# Reading a nanobody interface on a MIP18 family-like domain: a proline-rich loop and a C-terminal helix

The surface in question has two main parts. One is a loop with tyrosine, acidic residues and prolines close together; the other is the target's last helix, which offers greasy side chains next to positive ones and ends in an exposed leucine. A few residues from neighboring loops, including a tryptophan and a methionine, fill in the edges. The target is a bacterial MIP18 family-like domain-containing protein, and the binder is a nanobody.

Target sequence: MARKPFLRSEKLTFEDSEAPESENPEQELPGPEDRELTPLEEDIRLVLKSVYDPEVPVDIYDLGLVYNFSVNCEGKVDVKMTLTSPACPVAGTLPIEVESKIKDIDGITQCNVDLVWDPPWDPSMMTEAARLKLIL

Starting nanobody sequence: QVKLEESGGGLVQAGRSLRLSCAASEHSSDIIQSGWFRQAPGKERESVAVIVSGIGFTSYADSVKGRFTISRDNAKKTLYLQMNSLKPEDTAVYYCAAKDKWNRDEWSWGQGTQVTVSS

Predicted complex (target, then binder):
């Protein structure tokens, strides 16, 4: 239950300390909010918080559109993200904006943005900060 | 700049219903978020209901949940607030508000319509 809170939302359960981290090598990677971020990853998060969906007055990170991102030791970033709808008119431009802004971060050598549709996005994926922004 | 005009306010007995409307004129196709706010005498303006219809989001103040419904007719570019089971505490000036994609950090406001609920 993994992803959410720092962006991500949360959930949390005991689920107990999870004894053994599911060794499961599958893609159930923890979302950004489920792990501590390095300084470079924090820079990536801040860039993501500067990118907006034109249909909503909330950045794509707090909107929950970024399902995961990673950066390797060579400075290559991979971002897995979605859009609020497959018919979104910015499907061709928003990923390019993300890629461009992340590439401008000092220490980044390349950036790949993978636009995915599973799971489909819905409003429950927004952070609490996003929900507050929408009512204020 | 979006221009907003509210209508439908008036004097109504407690327990009854009222429907507010808000017509958007200039730049109405650029609206990305809409809402209703209210200000009672001597109080700060407070959020009543907000809608972002492009993503299916609505939110309501706790004091009106279950009684008020916000909706938007996209074809008419009109925002509505259906207010049921009105209470004297709902008495206030109600303001329509919107954010557009050119000013996504600031609400644009209508002039307000008075709602008075008598006991």

Binder numbering simply counts along the chain shown, so it won't match antibody schemes. Nothing here was measured: the structures are models, and each change in binding reflects how a structure prediction model rated that variant's interface. Whether any of these designs really binds is unknown.

In the starting model, the binder's I32 and Q33 (CDR1) met the target's proline loop, with Q33 also reaching L134 on the helix. V50, V52 and F57 (CDR2) covered the helix's greasy face, while I55 sat among V56, T84 and W121. In CDR3, R104 lay against Y52 and P57 and hydrogen-bonded to the backbone of D53 and V56, and W107 covered L136 at the chain end.

## CDR3 at the end of the target's helix

The first variant carried W to R at position 107, in CDR3. It was computed to be neutral, so the parent stayed as it was. W107 had rested on the target's L136 and hydrogen-bonded to its backbone. R107 kept the hydrogen bond but lost the greasy contact, while the binder's S47 gained a hydrogen bond to the backbone of I135. These changes may roughly have cancelled out.

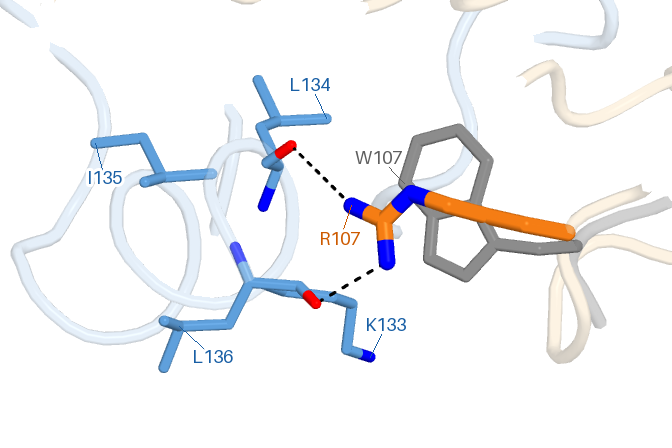
Close-up of W107R, with the old side chain in gray, the new one in orange and target residues K133, L134, I135 and L136 in blue. In every panel, a dashed line is a polar contact in that particular model; the text follows the consensus of the predictions, so the two can differ.

Next came K to W at position 99, also in CDR3, and this was computed to be strongly unfavorable. The parent's K99 had only grazed P57, K133 and L136. With W99 the model gave no dependable placement of the binder, so there are no contacts to interpret. A bulky, uncharged ring may simply fit poorly here, beside a lysine.

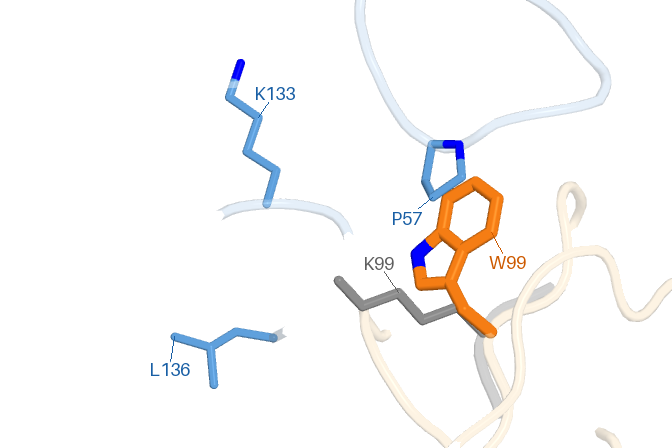
Close-up of K99W near target residues P57, K133 and L136.

## CDR2 over the helix's greasy face

The third variant changed G to R at position 56, in CDR2. Against the parent it was computed to make no real difference, and it was not carried forward. G56 had come only marginally near the target's P123, and R56 found no lasting partner there. S47 again picked up a hydrogen bond to the backbone of I135. A long charged side chain without a partner would be expected to add little.

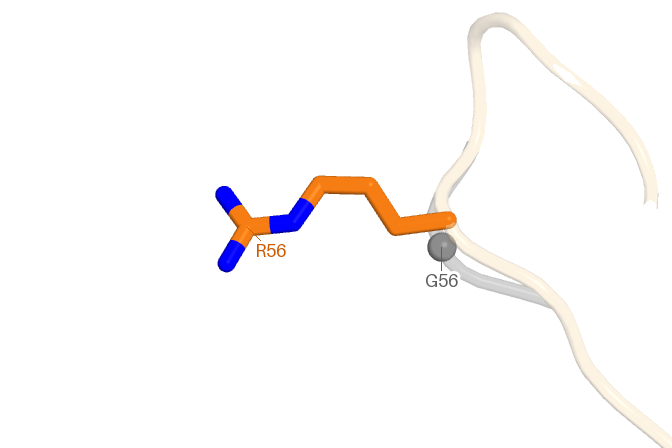
Close-up of G56R, where no target residue is close enough to be drawn.

V to L at position 52, deeper in CDR2, was computed to be strongly unfavorable. V52 had nestled against the target's L134. Both residues are greasy, so polarity can't be the issue; the extra size of leucine may be, but the model offered no reliable pose for this variant, and the contacts can't confirm it. The parent was kept.

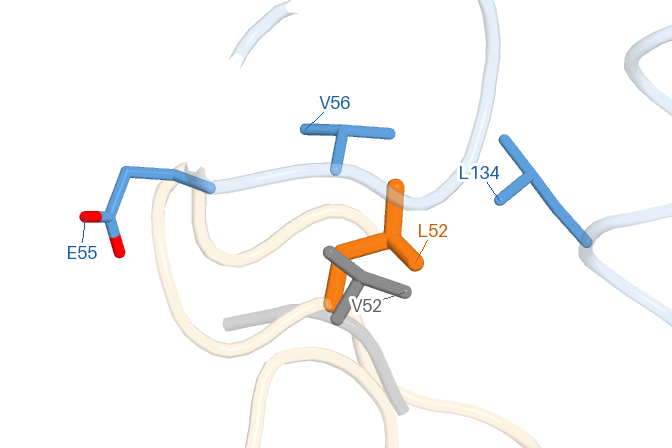
Close-up of V52L near target residues E55, V56 and L134.

## CDR3 between the proline loop and K133

Position 99 came up again, this time as K to R. The mutation was computed to be favorable, and R99 became part of the parent. Where K99 had made only marginal contacts, R99 settled against P57 and hydrogen-bonded to the backbone of K133. Nearby, the binder's D105 formed a salt bridge with the K133 side chain, and S47 bonded to the backbone of I135. Arginine's larger, charged, hydrogen-bonding end group plausibly suits a site that offers both a proline and an open backbone.

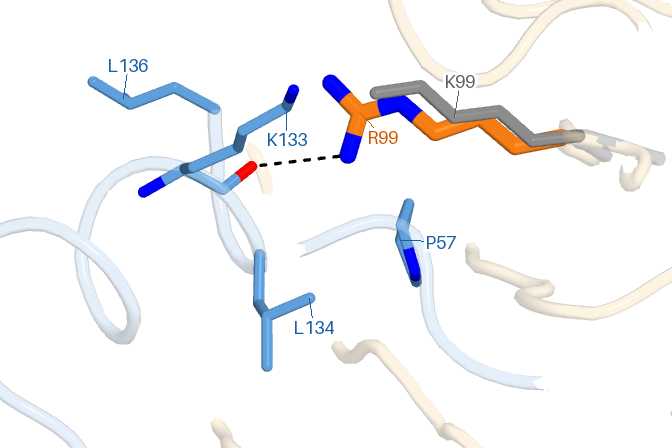
Close-up of K99R near target residues P57, K133, L134 and L136.

With R99 in place, the next variant had R to P at position 104, in CDR3. This was computed to be strongly unfavorable. R104 had touched Y52 and P57 and hydrogen-bonded to the backbone of D53 and V56; P104 kept just a faint contact with P57. The D105 salt bridge with K133 went too, as did I32's contact with V56. Proline's side chain cannot hydrogen-bond, which probably accounts for part of the loss.

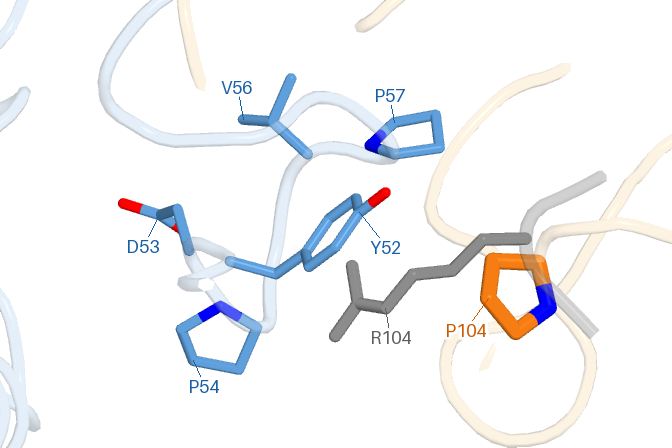
Close-up of R104P near target residues Y52, D53, P54, V56 and P57.

R to G at the same position was also computed to be strongly unfavorable, so R104 stayed in the parent. Glycine has no side chain to replace either the packing or the hydrogen bonds. The model lost confidence in the whole arrangement, which leaves no new contacts to compare.

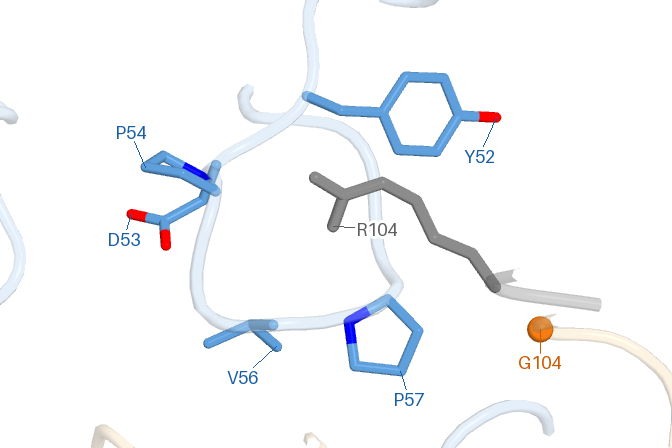
Close-up of R104G near target residues Y52, D53, P54, V56 and P57.

## Position 57, where CDR2 meets P123 and M126

F to W at position 57, in CDR2, was computed to be favorable, and W57 joined R99 in the parent. F57 had covered the target's M126 and L134. W57 held both and extended to P123. A larger aromatic surface over a proline, a methionine and a leucine is a reasonable explanation.

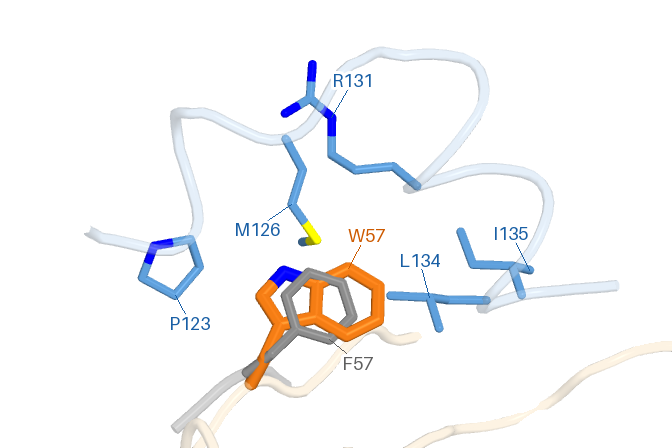
Close-up of F57W near target residues P123, M126, R131, L134 and I135.

## Back to the proline loop, from CDR3 and CDR1

The next variant replaced R with I at position 99, and was computed to be unfavorable, though not drastically so. I99 lost the hydrogen bond to the backbone of K133 and kept only a light touch on P57. Elsewhere there were gains: W57 reached R131, and R104 hydrogen-bonded to the backbone of D53 and V56. Those evidently did not make up the difference, perhaps because isoleucine is greasy but cannot hydrogen-bond through its side chain. R99 was retained.

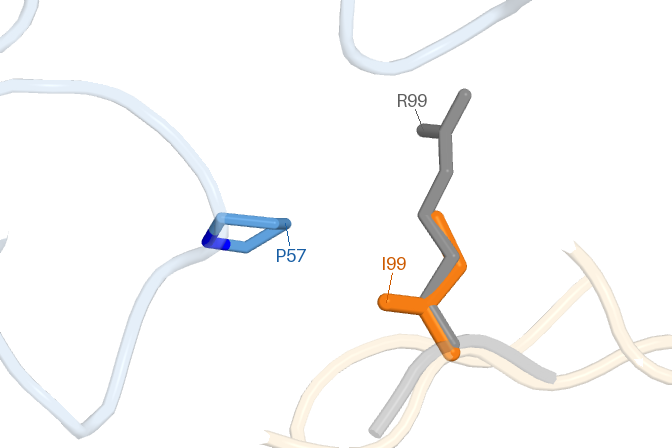
Close-up of R99I, with the old binder laid onto the new pose and target residue P57 drawn.

Then two mutations came together: I to W at position 32, in CDR1, and R to F at position 104. The pair was computed to be strongly unfavorable. I32 had lain across E55, V56 and P57, whereas W32 touched P57 and L134. F104 kept P57 but not Y52. Q33 lost its packing on P57 and L134, and S47 its hydrogen bond to I135, despite a new salt bridge between the binder's K101 and E55. The bulky W32 may have crowded Q33, but this variant can't divide the blame between the two mutations.

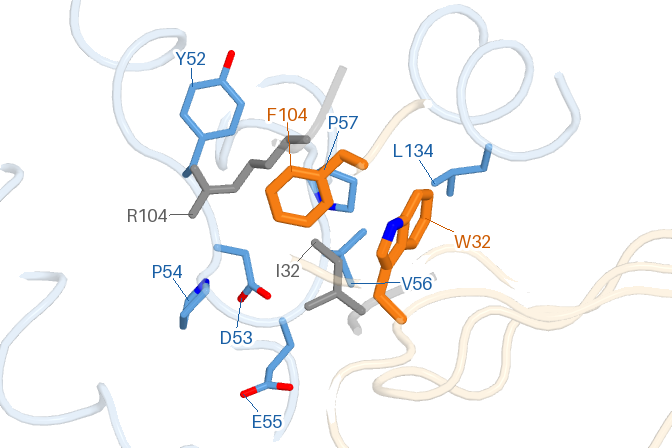
Close-up of I32W and R104F near target residues Y52, D53, P54, E55, V56, P57 and L134.

R to Q at position 99 followed, computed to be strongly unfavorable against the parent. Glutamine can hydrogen-bond, but it is shorter than arginine and carries no charge, so polarity alone seems not to be enough. With no trustworthy pose, the contacts cannot settle the matter. R99 remained.

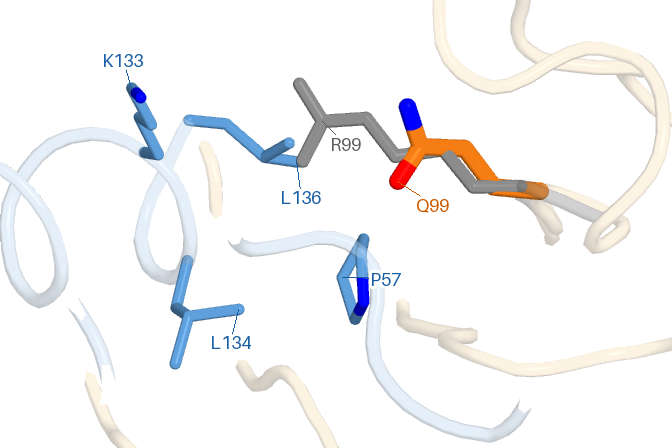
Close-up of R99Q near target residues P57, K133, L134 and L136.

Another pair combined I to V at position 32 with R to F at position 104. It was computed to be unfavorable, but less severely than the pair with W32. V32 kept E55 and P57 while losing V56; F104 touched Y52, V56 and P57. The salt bridge between D105 and K133 disappeared. Since both pairs shared F104, the gap between them points to W32 as a poorer choice than V32, at least beside F104. Phenylalanine's lack of charge may also have hurt, but F104 was never tried alone.

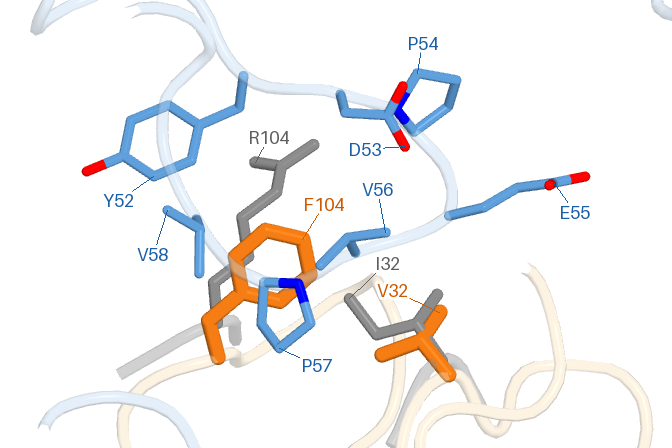
Close-up of R104F and I32V near target residues Y52, D53, P54, E55, V56, P57 and V58.

## CDR1 and CDR2 around E55

I to M at position 32, made alone, was computed to be neutral. M32 kept all of I32's contacts with E55, V56 and P57 and added P54. One flexible greasy side chain for another of similar size seems to be an even trade. The parent did not change.

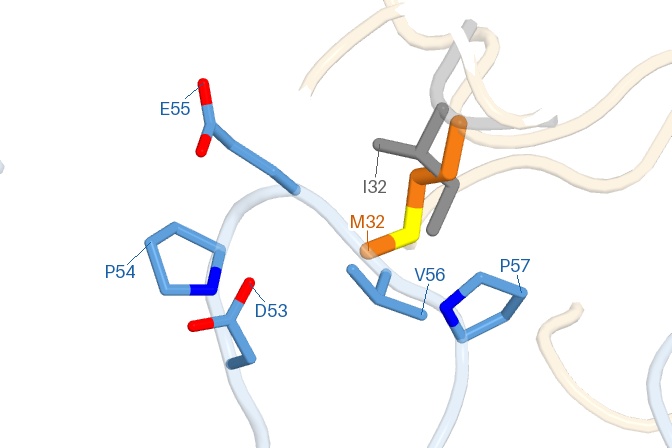
Close-up of I32M near target residues D53, P54, E55, V56 and P57.

The next variant joined I to P at position 32 with S to R at position 59, in CDR2. Together they were computed to be strongly unfavorable. P32 lost P57 but kept E55 and V56. R59 still lay against I135, yet it brought a positive charge close to the target's R131. That repulsion is a likely contributor, although neither mutation was tested separately.

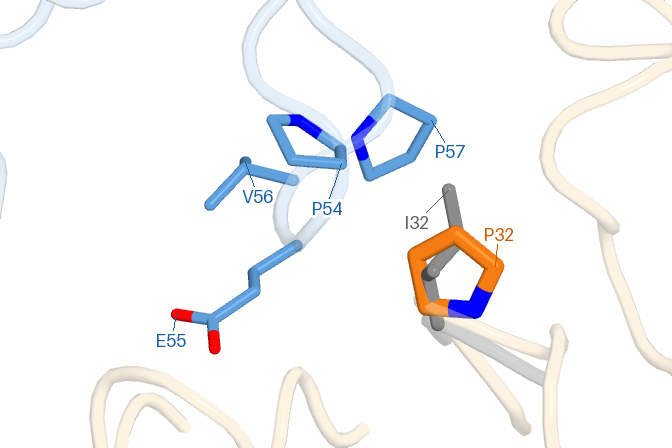
Close-up of I32P near target residues P54, E55, V56 and P57.

I to L at position 32 was then paired with G to S at position 54, in CDR2. This was computed to be favorable, and both mutations entered the parent. L32 kept E55 and P57 but gave up V56. S54 gained what G54 had lacked: a firm contact with E55 and a hydrogen bond to its backbone. The small polar side chain probably helped, but the two effects were not separated.

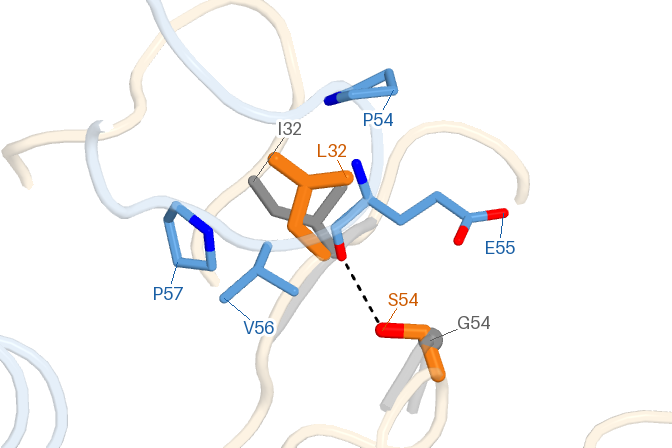
Close-up of I32L and G54S near target residues P54, E55, V56 and P57.

## Q33, between the loop and the helix

Q to V at position 33, in CDR1, was combined with D to H at position 105, in CDR3. The result was computed to be neutral. V33 kept P57 but lost L134 and the hydrogen bond to its backbone. H105 gave up the salt bridge with K133 and met Y52 instead. W57 added R131 and I135, and R104 bonded to the backbone of P54, while S54 lost its hydrogen bond to E55, and S47 and S59 came away from I135. Gains and losses seem to have balanced.

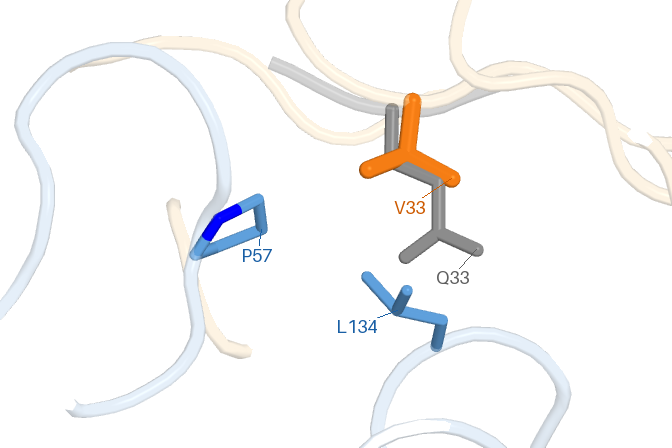
Close-up of Q33V, from the variant that also carried D105H, near target residues P57 and L134.

Q to V at position 33 was also made alone, and again was computed to be neutral. The same Q33 contacts with L134 were lost, and W57 again reached R131 and I135. R99 gained a hydrogen bond to the backbone of L134. D105H therefore changed little when added to V33. Neither variant displaced the parent.

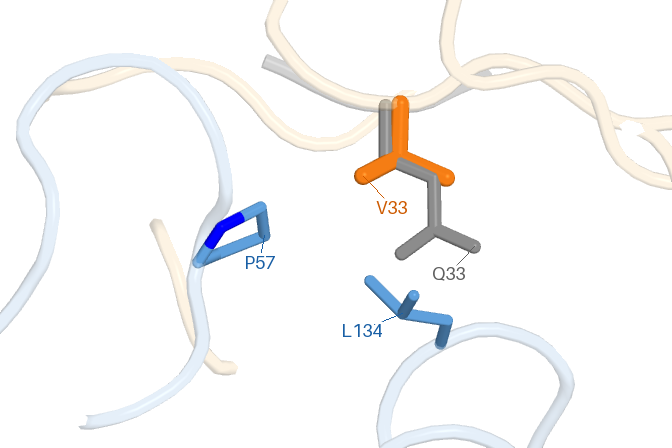
Close-up of Q33V made alone, near target residues P57 and L134.

The best design overall was thus the parent carrying K99R, F57W, I32L and G54S, computed to be far more favorable than the starting nanobody, with a confidently modelled interface.

Final nanobody sequence: QVKLEESGGGLVQAGRSLRLSCAASEHSSDILQSGWFRQAPGKERESVAVIVSSIGWTSYADSVKGRFTISRDNAKKTLYLQMNSLKPEDTAVYYCAARDKWNRDEWSWGQGTQVTVSS

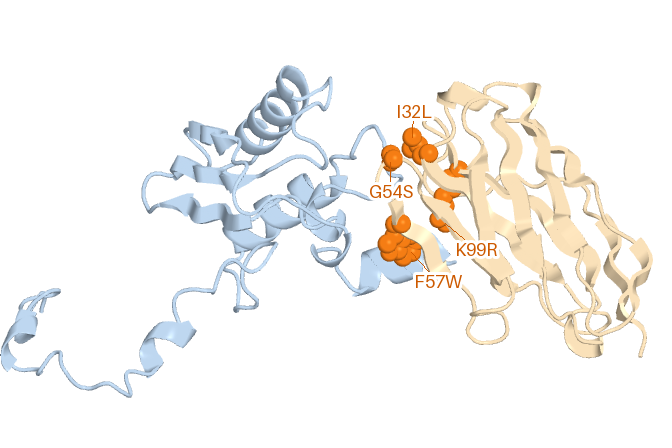
The whole final complex, with the target in pale blue, the binder in pale orange and the side chains that differ from the start as orange spheres.

## What this target wants from a binder

The predictions favor arginine at position 99, where it can meet P57 and hydrogen-bond to the backbone of K133. Lysine was weaker there, and tryptophan, isoleucine and glutamine all did worse than the parent they were tried in. Keep R104 as well: proline and glycine were strongly unfavorable, and phenylalanine appeared only in losing pairs.

Over the helix, the predictions favor a broad aromatic at position 57, with tryptophan ahead of phenylalanine, and a compact valine at position 52, where even leucine was too much. Near R131, avoid adding positive charge; R59 is a warning, though its partner P32 shares the doubt.

Against the proline loop, position 32 wants a medium-sized greasy side chain. Isoleucine and methionine were about equal, and leucine did well alongside S54. Tryptophan and proline there appeared only in strongly unfavorable pairs. A small polar residue at position 54, facing E55, looks promising but was never isolated from L32.

Some positions are more forgiving. Q33 tolerated valine, W107 tolerated arginine and G56 gained nothing from arginine. The salt bridge from D105 to K133 looks sensible, yet losing it alongside Q33V cost little, so it should not be treated as essential.